The target is a cytokinin riboside 5'-monophosphate phosphoribohydrolase from Veillonellaceae. The binding site spans two helical stretches and the loops beside them, and the binder is a nanobody.

Target sequence: MTQPKTITVYCGSRPGKRKEYAQFAAEFGSRLGREGYAMLFGGGRLGLMGVTADAALAAGATVTGIIPEVFVDKEQAHTGVSHLEVVKDMNVRKKKLIQLGDAFVILPGGFGTLEEFADTADWIHIYQQSNRPVIVANICGLYDPLKTLIRTYMEEGFMDRDEWSNLHFCTTSDQIFSILRESLTDGDVK

Starting nanobody: QVQLQESGGGLVQAGGSLRLSCAASGTTSDIWGAGWYRQAPGKEREFVATIYLEVIILYADSVKGRFTISRDNAKNTVYLQMNSLKPEDTAVYYCAVTFYDDGDRDYWGQGTQVTVSS

The two are predicted to dock like this:
Amino acid sequence: MTQPKTITVYCGSRPGKRKEYAQFAAEFGSRLGREGYAMLFGGGRLGLMGVTADAALAAGATVTGIIPEVFVDKEQAHTGVSHLEVVKDMNVRKKKLIQLGDAFVILPGGFGTLEEFADTADWIHIYQQSNRPVIVANICGLYDPLKTLIRTYMEEGFMDRDEWSNLHFCTTSDQIFSILRESLTDGDVK
Amino acid sequence: QVQLQESGGGLVQAGGSLRLSCAASGTTSDIWGAGWYRQAPGKEREFVATIYLEVIILYADSVKGRFTISRDNAKNTVYLQMNSLKPEDTAVYYCAVTFYDDGDRDYWGQGTQVTVSS
């Protein structure tokens, strides 16, 4: 019996200004569960983290949170998830979120979400794991500047486009789940 | 100091109804998101229902069609209408609330017991 594929989700601990951010997070989380994926995330209930986790739970997904001890003591932990793993610090959290995910989806968020994206994308590149897609959900154009920055890196010779084929920018859930199905359902014998 | 006052629990026979309330005080901020979670003895706390932005309403499969979450913005209060109750709904029910002005904190009530007898 194979385990469901696990999607690591990075998103903001704040709701953001536009209602479209929370609406997309709910749509994405619900679809993640309907399509039979497991969810892995930072374990908090704040902002878009909570919306996405609750939507996945409502759709029957197994949702696992990884949260540092200090945030549990401040009652920021999402105690309603399927599994909550408490870890000693942020470095352990970040490593587990990368190592345990089969694919990565970056929803709207702030600087912490950007850090998680960069760390994950770089990890996968360094260890040549291009079979693990990294997908940026560019809702309401929030990540247009990031997309431009990455394009500049490629134009200036700091990134080779052929080496980053697993990095995707999407604007709809259909695009995201098409990539997940194509990337994760073939030849998984591990 | 933000305080959540849960009420409406109690003992009810199977097929009956209860309405839970969760009233927030000690803040001038409006509720951004709220939810109900429940924990039966010896089990993990589980998701029941949430409401975000008054328009994103999510239910666990086990309660769809029987439970309705709602909110009253003027009273900073969240409700859970529970109909067609079953013995397996027996649990302590907790509300959780996040406010617009305090996005750094998630507030939880102390819980209210719901017991459904057969």
């Amino acid at each position: 019996m194979t385990q469901p594929k696990t999607i690591t989700v990075y998103c903001g601990s704040r709701p953001g200004k536009r209602k479209e951010y929370a609406q997309f997070a709910a749509e994405f989380g619900s679809r993640l569960g309907r399509e039979g994926y497991a969810m892995l995330f930072g374990g908090g209930r704040l902002g878009l983290m909570g919306v996405t986790a609750d939507a996945a739970l409502a759709a029957g997904a197994t949702v696992t949170g990884i949260i540092p001890e200090v945030f549990v003591d401040k009652e920021q932990a999402h105690t309603g998830v399927s599994h909550l793993e408490v870890v000693k610090d942020m470095n352990v959290r970040k490593k587990k979120l990368i190592q345990l995910g089969d694919a990565f989806v970056i929803l709207p968020g702030g600087f912490g979400t950007l850090e998680e994206f960069a760390d994950t994308a770089d990890w996968i590149h360094i260890y040549q794991q291009s079979n693990r897609p990294v997908i940026v959900a560019n809702i309401c154009g929030l990540y247009d500047p990031l997309k431009t920055l990455i394009r500049t890196y490629m134009e200036e010779g700091f990134m080779d486009r052929d080496e980053w084929s697993n990095l995707h920018f999407c604007t709809t859930s259909d695009q995201i789940f098409s990539i997940l199905r194509e990337s994760l359902t073939d030849g998984d014998v591990k | 100091q933000v305080q959540l006052q849960e009420s409406g629990g109690g003992l009810v026979q199977a097929g009956g109804s209860l309405r839970l309330s969760c009233a927030a005080s000690g803040t001038t901020s409006d509720i951004w998101g709220a939810g109900w979670y429940r924990q039966a003895p010896g089990k993990e706390r589980e998701f029941v229902a949430t409401i975000y932005l008054e328009v994103i309403i999510l239910y666990a499969d086990s309660v769809k069609g029987r439970f309705t979450i709602s909110r009253d913005n003027a009273k900073n209060t969240v409700y859970l209408q529970m109909n067609s109750l079953k013995p397996e709904d027996t649990a302590v029910y907790y509300c959780a609330v996040t406010f617009y002005d305090d996005g750094d904190r998630d507030y939880w009530g102390q819980g209210t017991q719901v017991t459904v007898s057969s």

Residues are numbered sequentially along each chain, without an antibody numbering scheme. The target's helices contribute residues between Lys19 and Ala26 and between Gly50 and Ala58, and its loops contribute Ser13 to Pro15, Arg45 to Gly47 and His78 to Gly80.

All structures and outcomes here are computed predictions, unverified by experiment. Each candidate mutates the baseline, the best nanobody so far, and is compared with it.

## Candidate 1: position 106

With p.Asp106Gly introduced in CDR3, predicted affinity rises sharply. The aspartate forms a salt bridge with target Arg45 and packs against Arg45 and Leu46, whereas glycine only grazes these and Glu75. Binder Tyr37 also loses its hydrogen bond to target Arg45, while binder Leu58 gains contact with target Ala58. The contacts do not readily explain the gain, though removing a charge near target Glu75 may help. Gly106 enters the baseline.

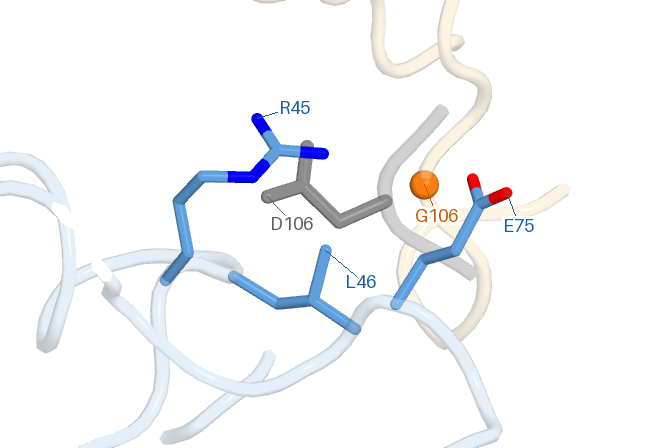
Close-up of p.Asp106Gly, with the old side chain gray, the new residue orange and target Arg45, Leu46 and Glu75 blue. Here and below, any dashes link polar atoms that lie close in one sampled model; the description keeps to bonds found in a majority of the models.

## Candidate 2: position 52

In CDR2, p.Tyr52Arg leaves the nanobody a much weaker predicted binder. The tyrosine rests on target Val51 and hydrogen-bonds to target Asp54. Arginine could in principle pair with that aspartate, but the complex cannot be modelled reliably, so its contacts are unknown. The baseline keeps tyrosine.

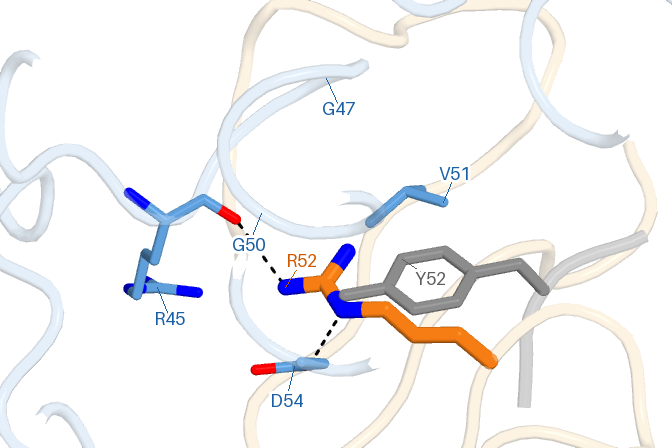
Close-up of p.Tyr52Arg with target Arg45, Gly50, Val51 and Asp54.

## Candidate 3: position 52

If the nanobody carries p.Tyr52Leu, it is expected to bind far less strongly. Again, no trustworthy binding arrangement emerges. Leucine is hydrophobic but has neither the ring nor the hydroxyl, which suggests that a greasy side chain alone cannot serve target Val51 and Asp54. The mutation is dropped.

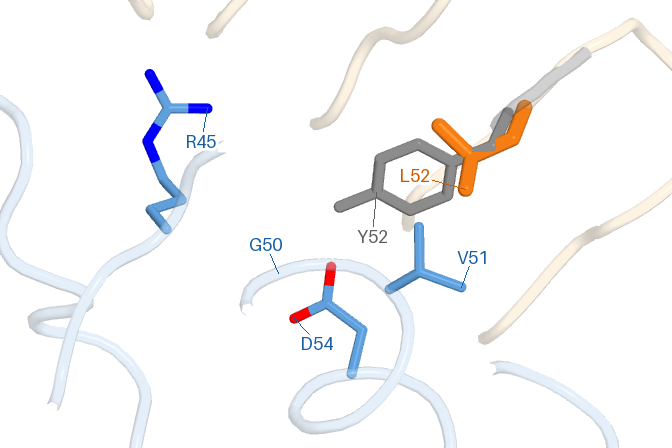
Close-up of p.Tyr52Leu, laid onto the baseline's pose, with target Gly50, Val51 and Asp54.

## Candidate 4: position 98

With p.Thr98Gln in CDR3, computed affinity rises. Threonine hardly reaches target Arg45 and Leu46. The longer glutamine packs against Leu46 and hydrogen-bonds to the target backbone at Ser13 and Gly47. Binder Asp104 gains a hydrogen bond to target Ser13, though binder Trp32 loses contact with target Ala22. Extra reach with a polar tip probably suits these loops, and Gln98 is carried forward.

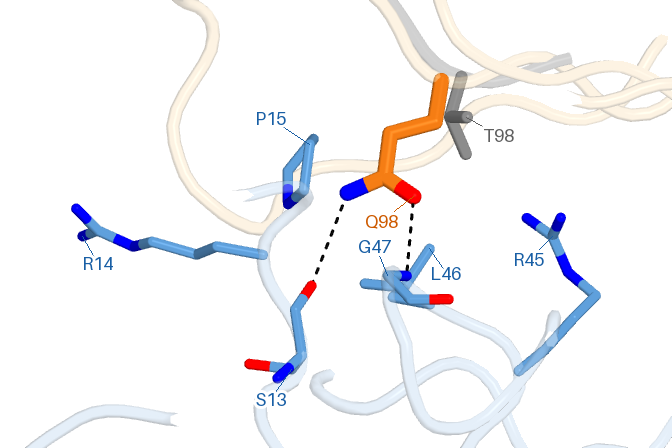
Close-up of p.Thr98Gln with target Ser13, Arg45, Leu46 and Gly47.

## Candidate 5: positions 52 and 59

Together, p.Tyr52Arg and p.Tyr59Ile in CDR2 make a much weaker predicted binder. Arg52 forms a salt bridge with target Asp54, hydrogen-bonds to the backbone of target Arg45 and packs along Gly50 and Val51. Ile59 loses the tyrosine's faint contact with target Ala58. The nanobody shifts, trading several contacts for others. Neither mutation is isolated here, but arginine also fares badly alone, so its salt bridge seems a poor replacement for tyrosine. Both are discarded.

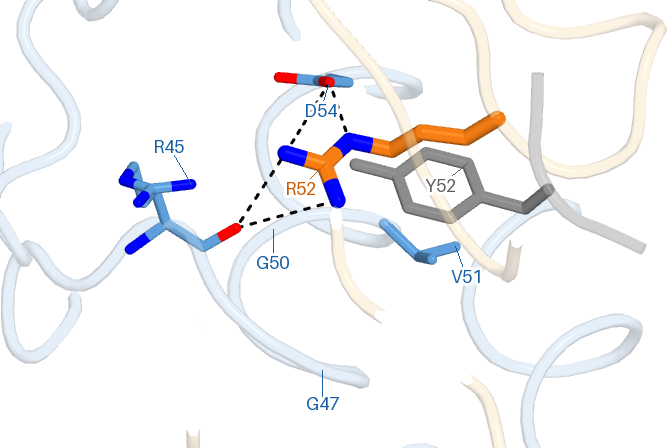
Close-up of p.Tyr52Arg with target Arg45, Gly50, Val51 and Asp54.

## Candidate 6: position 50

If CDR2 carries p.Thr50Asn, the nanobody is predicted to bind less strongly. Threonine both hydrogen-bonds to target Asp54 and packs against it, while asparagine keeps only the bond. Binder Tyr37 and Leu58 lose packing on target Arg45 and Ala58, respectively, and new contacts elsewhere do not compensate. Threonine's compact shape may matter alongside its polarity, and it stays.

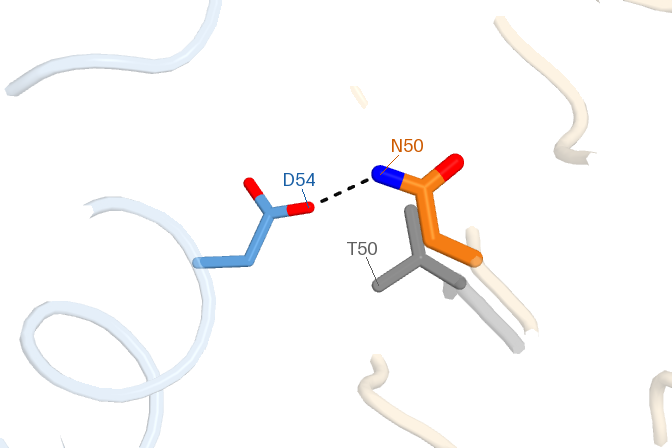
Close-up of p.Thr50Asn with target Asp54.

## Candidate 7: position 98

With p.Gln98Glu introduced, modelled affinity falls. Glutamate retains the contacts with target Leu46 and Gly47 but loses the backbone bond to Ser13. Binder Asp104 also loses its bond to target Ser13 and its packing on Arg14. Glutamate has glutamine's reach but cannot donate a side-chain hydrogen bond, and a charge may sit poorly at this spot. Gln98 remains.

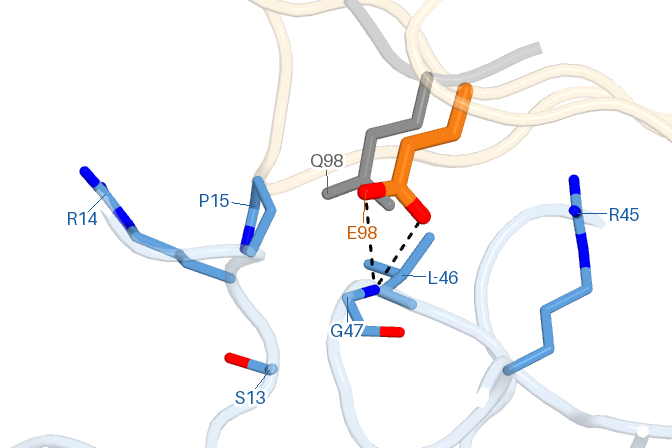
Close-up of p.Gln98Glu with target Ser13, Arg14, Leu46 and Gly47.

## Candidate 8: position 55

In CDR2, p.Val55Asp leaves the nanobody a stronger predicted binder. Both residues merely brush target Gln23, so the contacts offer no explanation. A polar residue may simply be more comfortable than valine at the edge of the interface. Asp55 joins the baseline.

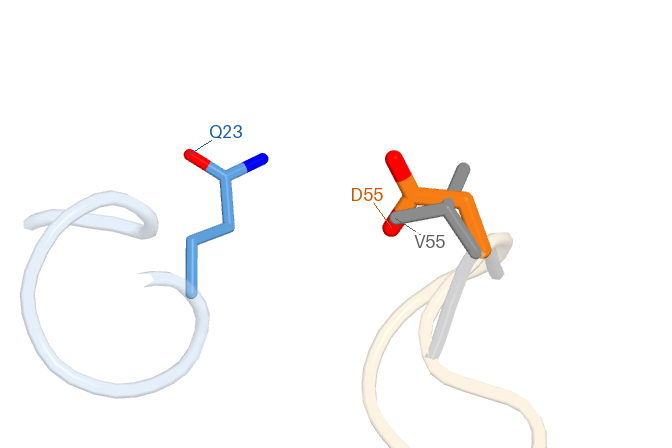
Close-up of p.Val55Asp with target Gln23.

## Candidate 9: positions 53 and 103

If the nanobody carries p.Leu53Gly in CDR2 and p.Gly103Val in CDR3, it is expected to bind more strongly. Position 53 gives up its packing on target Lys19. Valine at 103 packs against target Arg14 and Pro15, where glycine only skims Arg14. Binder Tyr37 gains a hydrogen bond to target Asp54, and binder Gln98 loses its bond to target Ser13. The new nonpolar contact is a plausible contributor, but the two effects cannot be separated. Both mutations are carried forward.

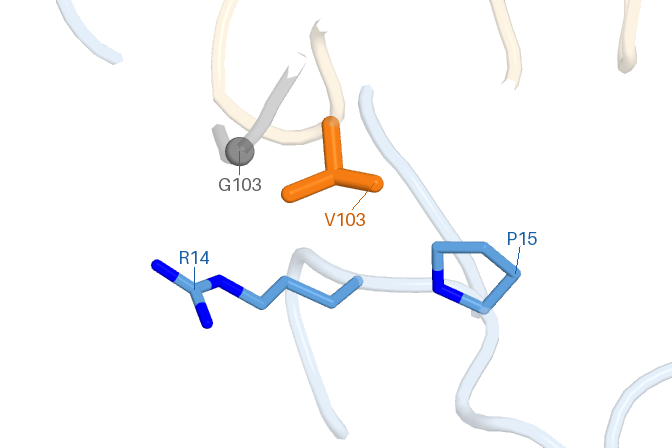
Close-up of p.Gly103Val with target Arg14 and Pro15.

## Candidate 10: positions 50 and 52

With p.Thr50Ile and p.Tyr52Phe introduced, predicted affinity falls steeply. Each removes a hydroxyl that hydrogen-bonds to target Asp54. Ile50 still packs against that aspartate, and Phe52 lies on target Gly50 and Val51. A carboxylate covered by nonpolar groups and deprived of partners is usually costly, which may explain the result, though each mutation's share is unknown. Neither is kept.

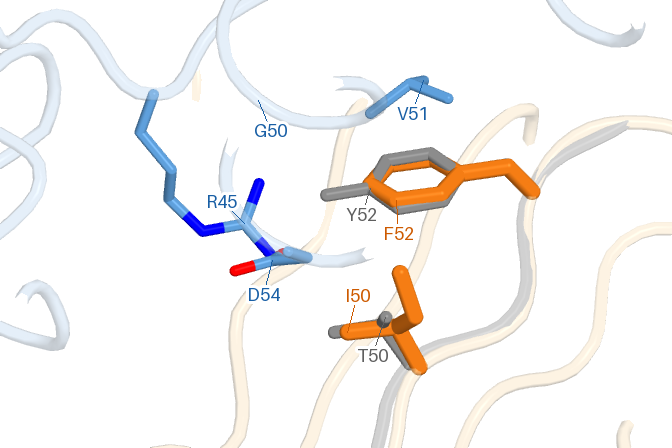
Close-up of p.Thr50Ile and p.Tyr52Phe with target Gly50, Val51 and Asp54.

## Candidate 11: position 56

In CDR2, p.Ile56Thr yields a much weaker predicted binder. Isoleucine packs against target Ala22, Gln23 and Ala26 along one helix face, and the smaller, more polar threonine scarcely reaches them. Alanines leave shallow nonpolar surfaces, and this one apparently needs a bulkier hydrophobic partner. Ile56 stays.

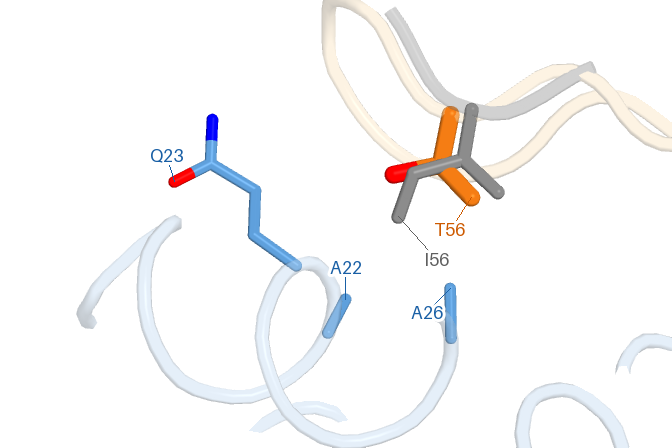
Close-up of p.Ile56Thr with target Ala22, Gln23 and Ala26.

## Candidate 12: position 58

If CDR2 carries p.Leu58Asp, the nanobody is predicted to bind far less strongly. Leucine covers target Asp54, Ala55 and Ala58, while aspartate contacts only the alanines. Binder Thr50 also loses its hydrogen bond to target Asp54. A negative charge probably suits neither the nonpolar patch nor the acidic neighbour. The baseline is unchanged.

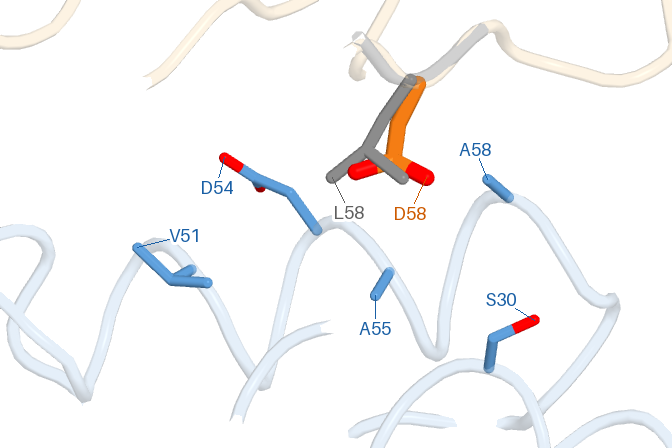
Close-up of p.Leu58Asp with target Asp54, Ala55 and Ala58.

## Candidate 13: position 58

With p.Leu58Tyr introduced, computed affinity drops sharply. Tyrosine touches the same target residues as leucine, and binder Gln98 regains its bond to target Ser13. However, binder Tyr37 loses its bond to target Asp54 and its packing on His78, and binder Arg45 loses its packing on target Thr79. The larger ring may disturb how the framework sits. Leu58 is retained.

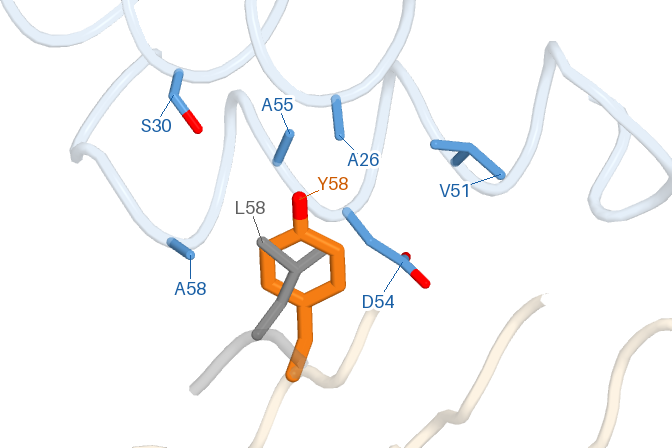
Close-up of p.Leu58Tyr with target Asp54, Ala55 and Ala58.

## Candidate 14: position 55

The mutation p.Asp55Thr leaves an about equally good predicted binder. In the current baseline, Asp55 hydrogen-bonds to target Gln23, which threonine only grazes. That bond therefore seems to add little, and polarity may be enough here. With no gain, Asp55 stays.

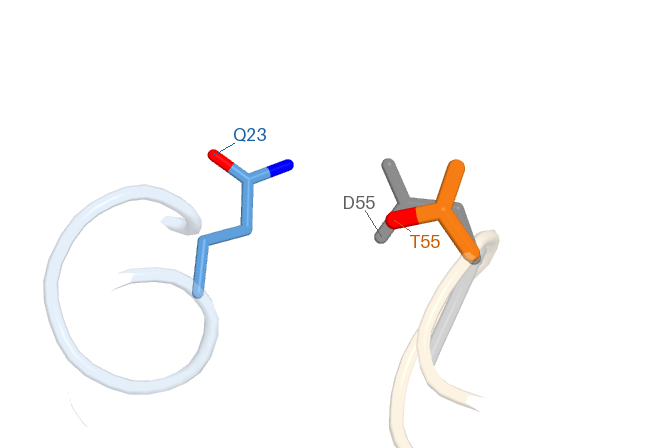
Close-up of p.Asp55Thr with target Gln23.

## Candidate 15: position 98

If the nanobody carries p.Gln98Asp, it is expected to bind about as strongly. Glutamine's contacts with target Leu46 and Gly47 give way to a salt bridge with target Arg45. Binder Tyr37 gains packing on that arginine, and binder Arg45 hydrogen-bonds to target Thr79. Unlike glutamate on an earlier baseline, aspartate finds a charged partner, which may offset its losses. The baseline keeps Gln98.

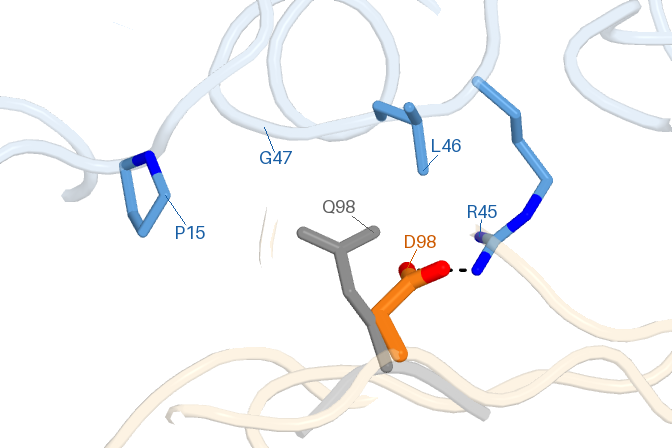
Close-up of p.Gln98Asp with target Arg45, Leu46 and Gly47.

## Candidate 16: positions 52 and 54

With p.Tyr52Lys and p.Glu54Asp introduced in CDR2, predicted affinity falls steeply. In the baseline, Tyr52 engages target Val51 and Asp54, while binder Glu54 only brushes target Lys19. The variant has no dependable modelled arrangement, so its contacts cannot be read. Losing tyrosine is the likelier cause given the earlier candidates, but it is not isolated. Both mutations are discarded.

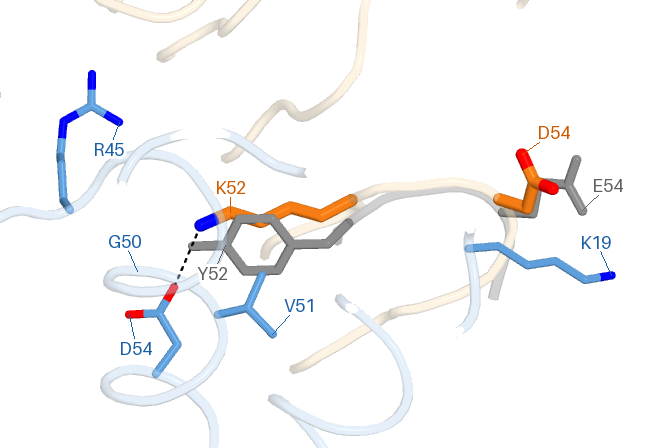
Close-up of p.Tyr52Lys and p.Glu54Asp with target Lys19, Val51 and Asp54.

## What the predictions favor

The best design is candidate 9, which carries p.Leu53Gly, p.Val55Asp, p.Thr98Gln, p.Gly103Val and p.Asp106Gly. Its interface is confidently modelled, and it is predicted to bind far more strongly than the starting nanobody.

Final nanobody: QVQLQESGGGLVQAGGSLRLSCAASGTTSDIWGAGWYRQAPGKEREFVATIYGEDIILYADSVKGRFTISRDNAKNTVYLQMNSLKPEDTAVYYCAVQFYDDVDRGYWGQGTQVTVSS

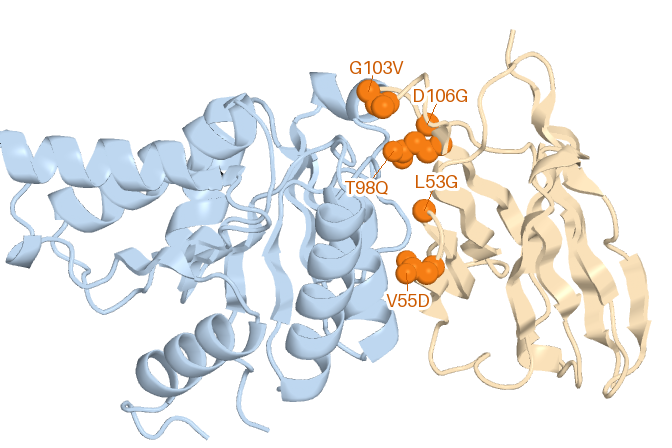
The whole final complex, with the target pale blue, the binder pale orange and the side chains that differ from the start as orange spheres.

On the target's helices, the predictions favor hydroxyl groups around Asp54, supplied by binder Tyr37, Thr50 and Tyr52, with aliphatic packing alongside: binder Ile56 against target Ala22 and Ala26, and binder Leu58 against target Ala55 and Ala58. Binder Trp32 and Phe47 add aromatic packing, though neither is varied here. At the rim, position 55 accepts a small polar residue.

Against the target's loops, the predictions favor glycine at binder position 106 and either glutamine or aspartate at 98. Binder Val103, tested only together with Gly53, covers target Arg14 and Pro15, and binder Asp104 pairs with that arginine.

The changes to avoid are replacing binder Tyr52, stripping the hydroxyls from around target Asp54, and placing asparagine at binder position 50, threonine at 56, aspartate or tyrosine at 58, or glutamate at 98. A salt bridge alone is no guarantee of better predicted binding to this target.